# Side-chain replacements in a minibinder against a vWA domain protein

A phenylalanine in a greasy helical stretch of the target touches both helices of a 63-residue minibinder. The target is the vWA found in TerF C terminus domain-containing protein from unclassified Caudoviricetes.

Target: MTIALDLSKKFELNLQKAGIVNIPTMVTKLAIDKSGSMSEEFANGWVQRTIDLFIAAAMKFDDNGELDIGFFDTSMRLTENAVADDVGSYLKTKGRHIQAHSGTSYAPIIDAFEQTVEPEKTGFFGRLFGGKKEASEPQMRQYAGIITDGDAGDNSKFEHVLAGTNGNTFYQFIAIGNQVNLLYLQGIANQYPHVAFAHIPNPHSMTDDSFYELICNEKLKAWIG

Starting binder: PPLTEEQLEALIAQVQRALEEAREAQRGPDHDSDFPRRQWRRRDRLKAALFQAKYRLRRARAS

Co-folded model of the target and the binder:
């Protein structure tokens, strides 16, 4: 708990430094590359550290402090969500069956994360919310981090599914190492106001503040509004 | 007719209990690839209900 609060303070300071204010309540999601090339990052604690950094972000974004996590190679595997008590221990417990292998595809991430976030309308909740939502009422948004160390094999399908998104989800790509087509991902980010791209050439030299500085960026500020 | 402040507070409490139940339902052994996706959809809908109920409660209190 103390580590989670320290990380949350670092995240809040970086949000303030970037001038990001009026933070809405958002569902917070994280997709982590588990292709074979990620095996070192799983073994040396870097993936666990990155999960911890996003748990603290979820403490700020989500009313319940919950982080939805999935792991992807050529498909997307969803795992139990993370909370503050999972800091330092997620991979040994809730993620214990995840193994790094296989290749990389991006489309499964978008497919898993894209859904219309509307209130339950059947049964008891349908009686209470009754009928149509007023057009002026705000829609709950979501934030999605995507961690990858490799090029996807499905660019055409990825572009198709991404083009179908409506901007209610902000996608933060974070490429680590030097095996990612940086120009491609930057080009994708340039096409969509709700897609951002950051590069960490050497994950071993990453600090908590440098990570948060990268994700507290001008595109996120503009998308939040 | 719009829900009263009291009705919205009761709804918020019910949704919060349903969210806790949904979190507990995730616990357990490995599931098929669709189970976590179904649970995410249920939790997302409950979070949307909570979001809307809180928005409407703020409006009711402001008027």
């Amino acid at each position: 708990m103390t580590i989670a609060l320290d990380l949350s303070k670092k995240f809040e300071l970086n949000l303030q430094k970037a001038g990001i204010v009026n933070i809405p309540t958002m569902v917070t999601k994280l997709a982590i590359d588990k292709s074979g090339s990620m095996s070192e990052e799983f073994a040396n604690g870097w993936v666990q550290r990155t999960i911890d950094l996003f748990i603290a972000a979820a403490m700020k974004f989500d009313d319940n402090g919950e982080l939805d996590i999935g792991f992807f190679d050529t498909s997307m595997r969803l795992t139990e969500n993370a909370v503050a008590d999972d800091v330092g221990s997620y991979l040994k417990t809730k993620g214990r069956h995840i193994q790094a292998h296989s290749g990389t595809s991006y489309a499964p991430i978008i497919d898993a994360f894209e859904q219309t976030v509307e209130p339950e309308k059947t049964g008891f909740f349908g009686r209470l919310f009754g009928g149509k939502k007023e057009a002026s009422e705000p829609q709950m948004r979501q934030y999605a981090g995507i961690i990858t160390d490799g090029d996807a094999g499905d660019n055409s399908k990825f572009e198709h599914v991404l083009a179908g998104t409506n901007g209610n989800t902000f996608y933060q790509f974070i490429a680590i190492g030097n095996q990612v087509n940086l120009l491609y991902l930057q080009g994708i980010a340039n096409q969509y106001p709700h897609v951002a791209f950051a590069h960490i050439p050497n994950p071993h030299s990453m600090t908590d503040d440098s990570f948060y500085e990268l994700i507290c960026n001008e595109k996120l500020k503009a998308w939040i509004g | 007719p719009p829900l009263t402040e009291e009705q919205l507070e009761a709804l918020i409490a019910q949704v919060q209990r349903a969210l806790e139940e949904a979190r507990e339902a995730q616990r357990g052994p490995d599931h098929d690839s669709d189970f976590p996706r179904r649970q995410w959809r249920r939790r997302d809908r409950l979070k949307a209900a909570l979001f809307q109920a809180k928005y409407r409660l703020r409006r009711a209190r402001a008027s």

That phenylalanine is Phe129, and the site also includes several acidic residues. All structures here are models, and all binding effects are predicted from them rather than measured. Each step tests one replacement against the baseline, the best design so far.

## Step 1: R43K

Q: Binder Arg43, in helix 2, forms a salt bridge with target Asp68. Could R43K cost the binder some of its grip?

A: Yes, the predicted grip loosens. Lysine pairs with target Glu66 instead and touches Asn81, while binder Gln26 loses its hydrogen bonds to Asn81. Positive charge alone seems insufficient here.

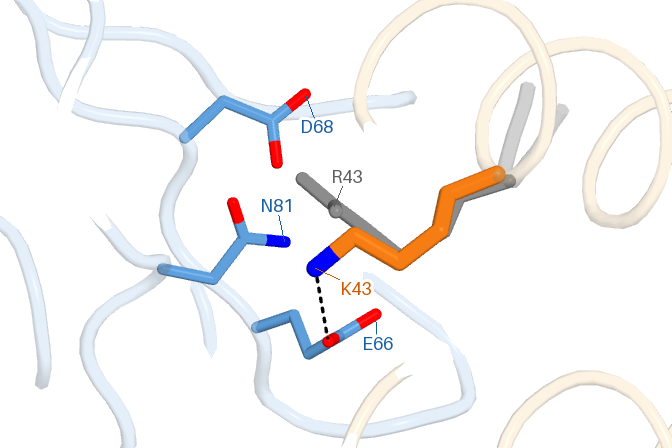
R43K beside target Glu66, Asp68 and Asn81, with the old side chain gray, the new one orange and target residues blue. Dashes in these pictures mark polar contacts in a single prediction; the text counts only contacts that most of the models share.

## Step 2: W40H

Q: Binder Trp40, in helix 2, rests against target Lys29, Asp68, Ile69, Leu78 and Phe113. Is W40H a gain or a loss, in your view?

A: Seemingly neither; the prediction is a wash, and tryptophan stays. Histidine keeps only Asp68 and Leu78. The contacts do not explain why this costs so little.

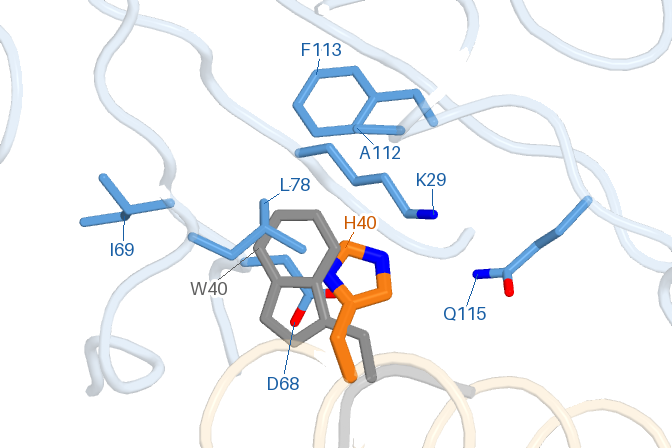
W40H among target Lys29, Asp68, Ile69, Leu78 and Phe113.

## Step 3: Y55S

Q: Binder Tyr55, in helix 2, lies against target Glu137 and Pro138. Does Y55S raise binding?

A: It doesn't; it lowers predicted binding. Serine only grazes Pro138, and a new salt bridge from binder Arg59 to Glu137 fails to compensate. This target loop probably needs a broad side chain against it.

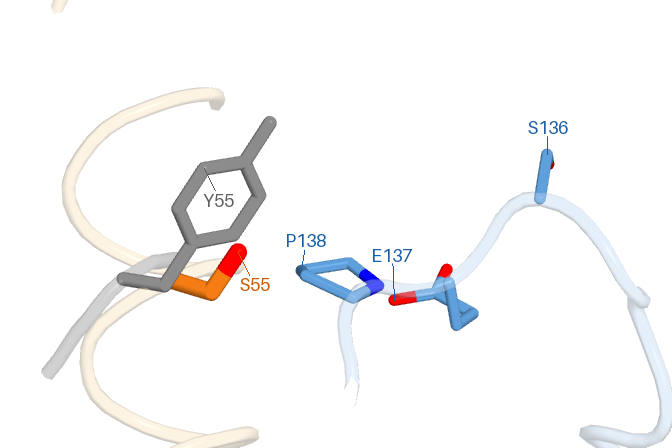
Y55S beside target Ser136, Glu137 and Pro138.

## Step 4: F51S

Q: Binder Phe51, in helix 2, nestles among target Thr25, Pro138, Gln139 and Met140. If built, would F51S beat the baseline?

A: Probably not; it is predicted to fall far short. The model cannot place this variant reliably, so its contacts are unknown. The phenyl ring plausibly serves as a hydrophobic anchor.

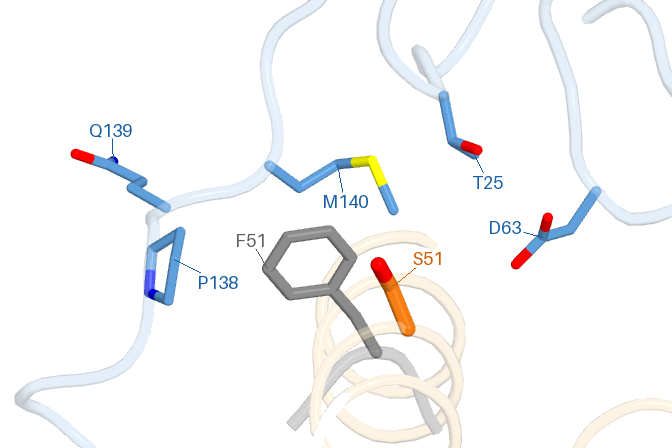
F51S with target Thr25, Pro138, Gln139 and Met140.

## Step 5: L50F

Q: Binder Leu50, in helix 2, just brushes target Asn64. What's the likely effect of L50F?

A: A loss in predicted binding. Phenylalanine meets target Asp63, and a bulky nonpolar ring may be a poor neighbor for a carboxylate that prefers water.

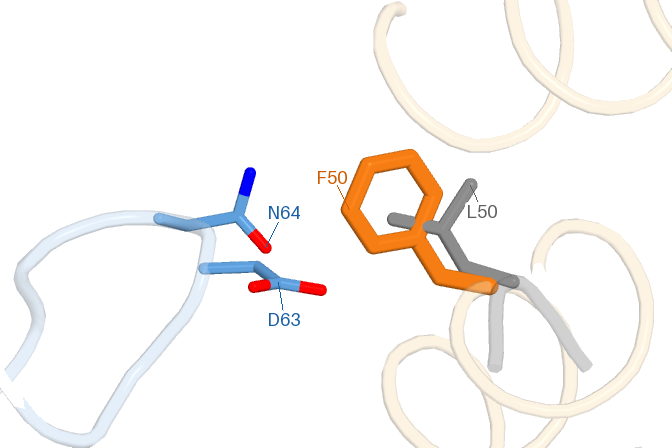
L50F near target Asp63 and Asn64.

## Step 6: P36M

Q: Binder Pro36, early in helix 2, contacts target Leu78. What happens to binding with P36M?

A: It is predicted to rise greatly, and this variant becomes the baseline. Methionine keeps Leu78 and reaches target Thr79. Its flexible chain may cover this surface better, and removing proline may also steady the helix.

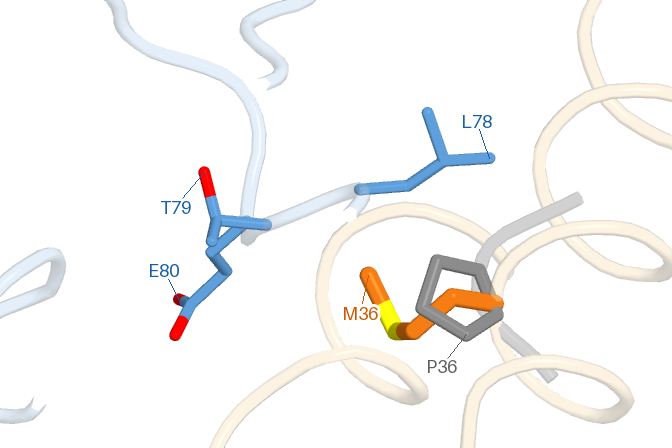
P36M beside target Leu78, Thr79 and Glu80.

## Step 7: S33R

Q: Binder Ser33, in helix 2, has no lasting contact with the target. Could S33R loosen the grip?

A: No, the modelled grip stays about as before, and serine remains. Arginine lands near target Arg77, whose like charge presumably offers it nothing.

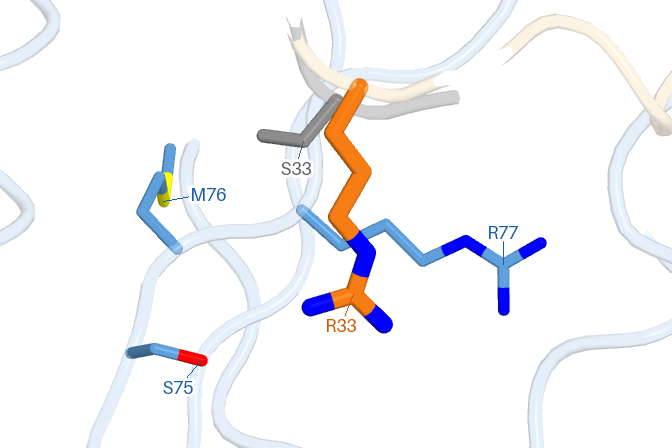
S33R near target Ser75, Met76 and Arg77.

## Step 8: A53V

Q: Binder Ala53, in helix 2, skims target Phe129. Would you call A53V a gain or a loss?

A: Neither, by the prediction, so alanine stays. Valine meets Phe129 more fully, but the added nonpolar contact seems too modest to matter.

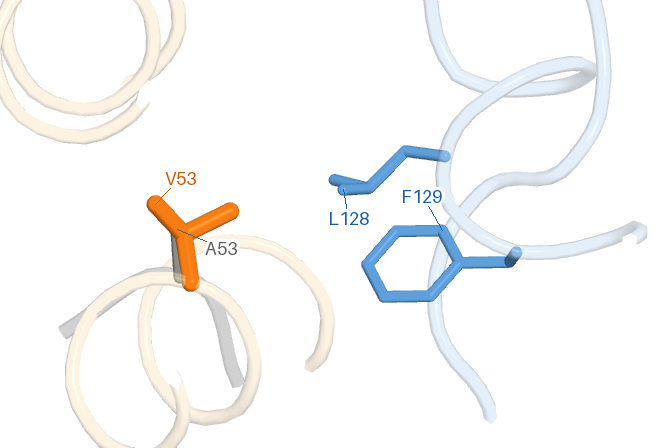
A53V beside target Leu128 and Phe129.

## Step 9: D30Q

Q: Binder Asp30, in the loop between the helices, lightly touches target Arg77 and His97. Does D30Q raise binding?

A: It doesn't; computed binding is flat, and the baseline stands. Glutamine finds no steady partner, suggesting that this position contributes little.

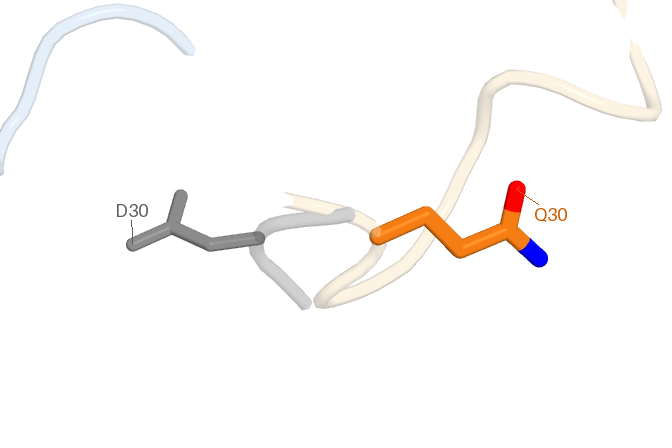
D30Q with the old binder laid onto the new pose and no target residue close enough to draw.

## Step 10: K47N

Q: Binder Lys47, in helix 2, forms salt bridges with target Asp62 and Glu66 and lies against Val27 and Met140. Would K47N, once built, beat the baseline?

A: Probably not; it is expected to fall short. Asparagine retains only Val27. Short and neutral, it likely cannot satisfy an acidic patch that suits lysine's reach and charge.

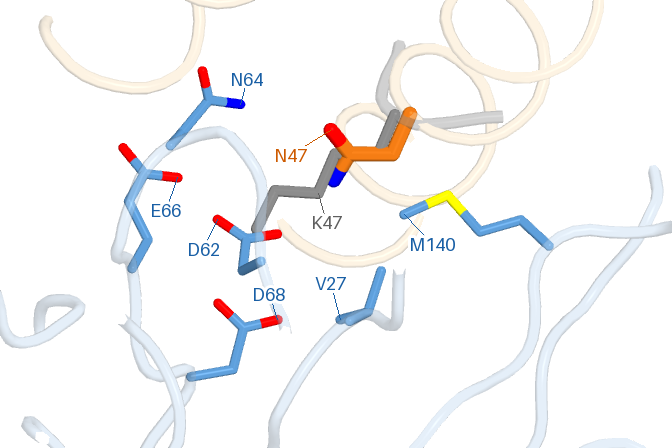
K47N among target Val27, Asp62, Glu66 and Met140.

## Step 11: Q14M

Q: Binder Gln14, in helix 1, leans on target Phe124. What effect is Q14M likely to have?

A: No real change is predicted, and glutamine stays. Methionine touches the same ring, which either side chain apparently covers adequately.

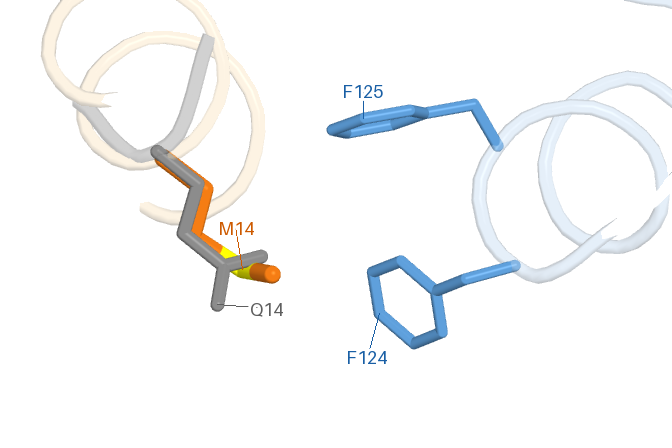
Q14M beside target Phe124 and Phe125.

## Step 12: L11S

Q: Binder Leu11, in helix 1, sits against target Phe125, Leu128 and Phe129. What happens to binding with L11S?

A: It is predicted to stay put, and leucine remains. Serine only brushes Leu128 and Phe129. New polar contacts, including a salt bridge from binder Arg45 to target Glu120, may offset the lost packing.

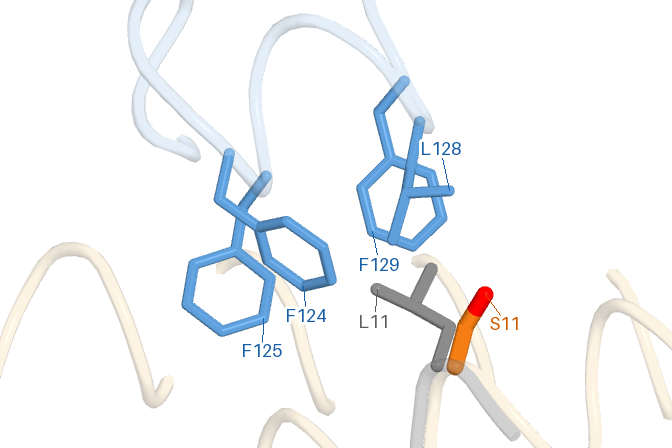
L11S with target Phe124, Phe125, Leu128 and Phe129.

## Step 13: Q52R

Q: Binder Gln52, in helix 2, touches target Phe129 and hydrogen-bonds to the Pro138 backbone. Could Q52R cost some grip?

A: No, the predicted grip tightens, and Q52R joins P36M in the baseline. Arginine lies along target Pro119, Phe129 and Lys133, hydrogen-bonds to the backbones of Phe129 and Gly131, and forms a salt bridge with Glu137. Its long stem and charged tip seem to suit this mix of nonpolar surface and oxygen atoms.

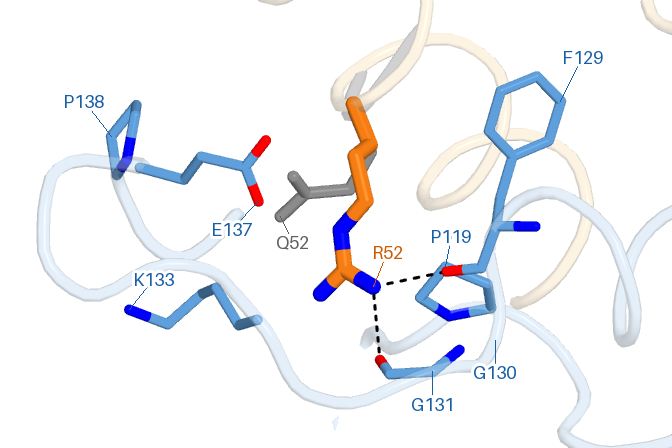
Q52R among target Pro119, Phe129, Gly131, Lys133 and Glu137.

## Step 14: R43K

Q: In the current baseline, binder Arg43 pairs with both target Glu66 and Asp68 and touches Asn81. Do you expect a gain or a loss from R43K here?

A: Seemingly a loss, as predicted before. Lysine makes only glancing contact with Asp68 and Asn81. Both attempts suggest that arginine's longer reach and broader tip matter.

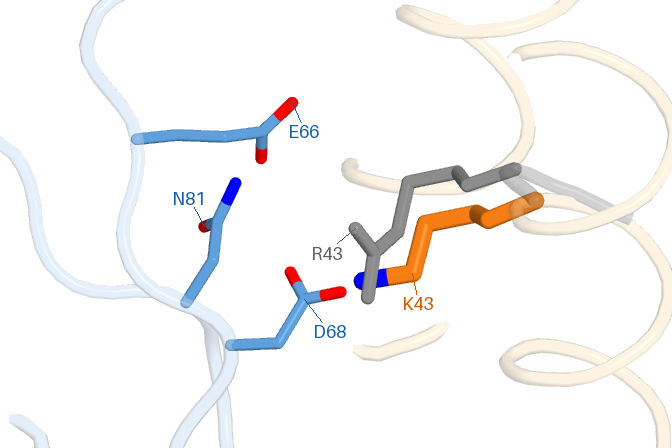
R43K with target Glu66, Asp68 and Asn81.

## Step 15: A18M

Q: Binder Ala18, in helix 1, contacts target Phe125. Does A18M raise binding?

A: It doesn't; predicted binding is level, so alanine stays. Methionine touches Phe125 while binder Gln14 loses that contact, perhaps an even trade.

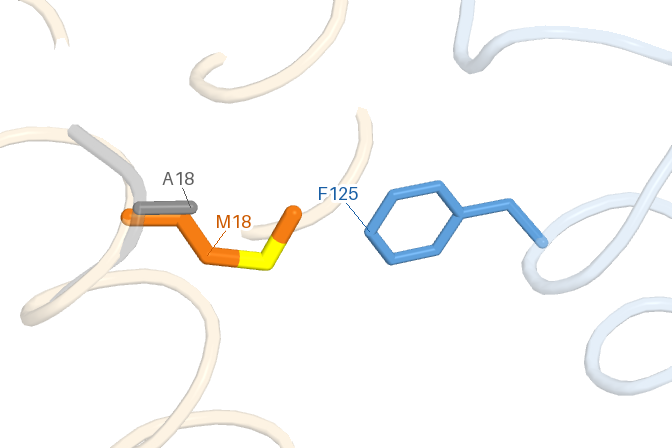
A18M beside target Phe125.

## Step 16: Y55W

Q: Binder Tyr55 covers target Glu137 and Pro138 and now hydrogen-bonds to the Ser136 backbone. If built, would Y55W beat the baseline?

A: Probably not; they are predicted to be even, and tyrosine stays. Tryptophan covers the same residues without the hydrogen bond. Together with Y55S, this suggests that ring packing matters more than that bond.

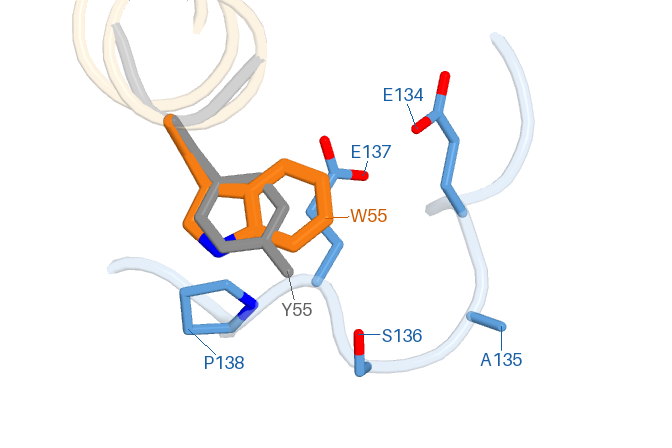
Y55W beside target Ser136, Glu137 and Pro138.

## What this target wants from a binder

The best design is P36M+Q52R, predicted to bind far better than the starting binder.

Final binder: PPLTEEQLEALIAQVQRALEEAREAQRGPDHDSDFMRRQWRRRDRLKAALFRAKYRLRRARAS

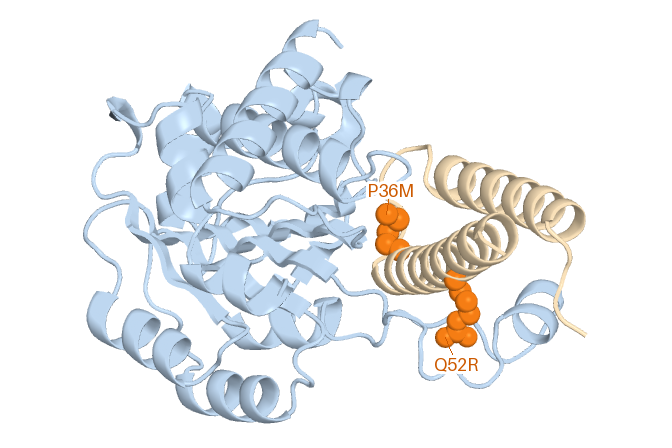
The final complex, with the target pale blue, the binder pale orange and the P36M+Q52R side chains as orange spheres.

The predictions favor an interface carried by binder helix 2. They favor aromatic rings at 51 and 55 against the target loop around Pro138, and methionine over proline at 36, beside target Leu78 and Thr79. Long basic side chains suit the acidic patches: binder Arg43 for target Glu66 and Asp68, Lys47 for Asp62 and Glu66, and Arg52 for Glu137 and the nearby backbone.

Binder positions 11, 14, 18, 30, 33, 40 and 53 tolerate the replacement tried at each, without predicted gain. The predictions argue against serine at 51 or 55, lysine at 43, asparagine at 47, and phenylalanine at 50 beside target Asp63.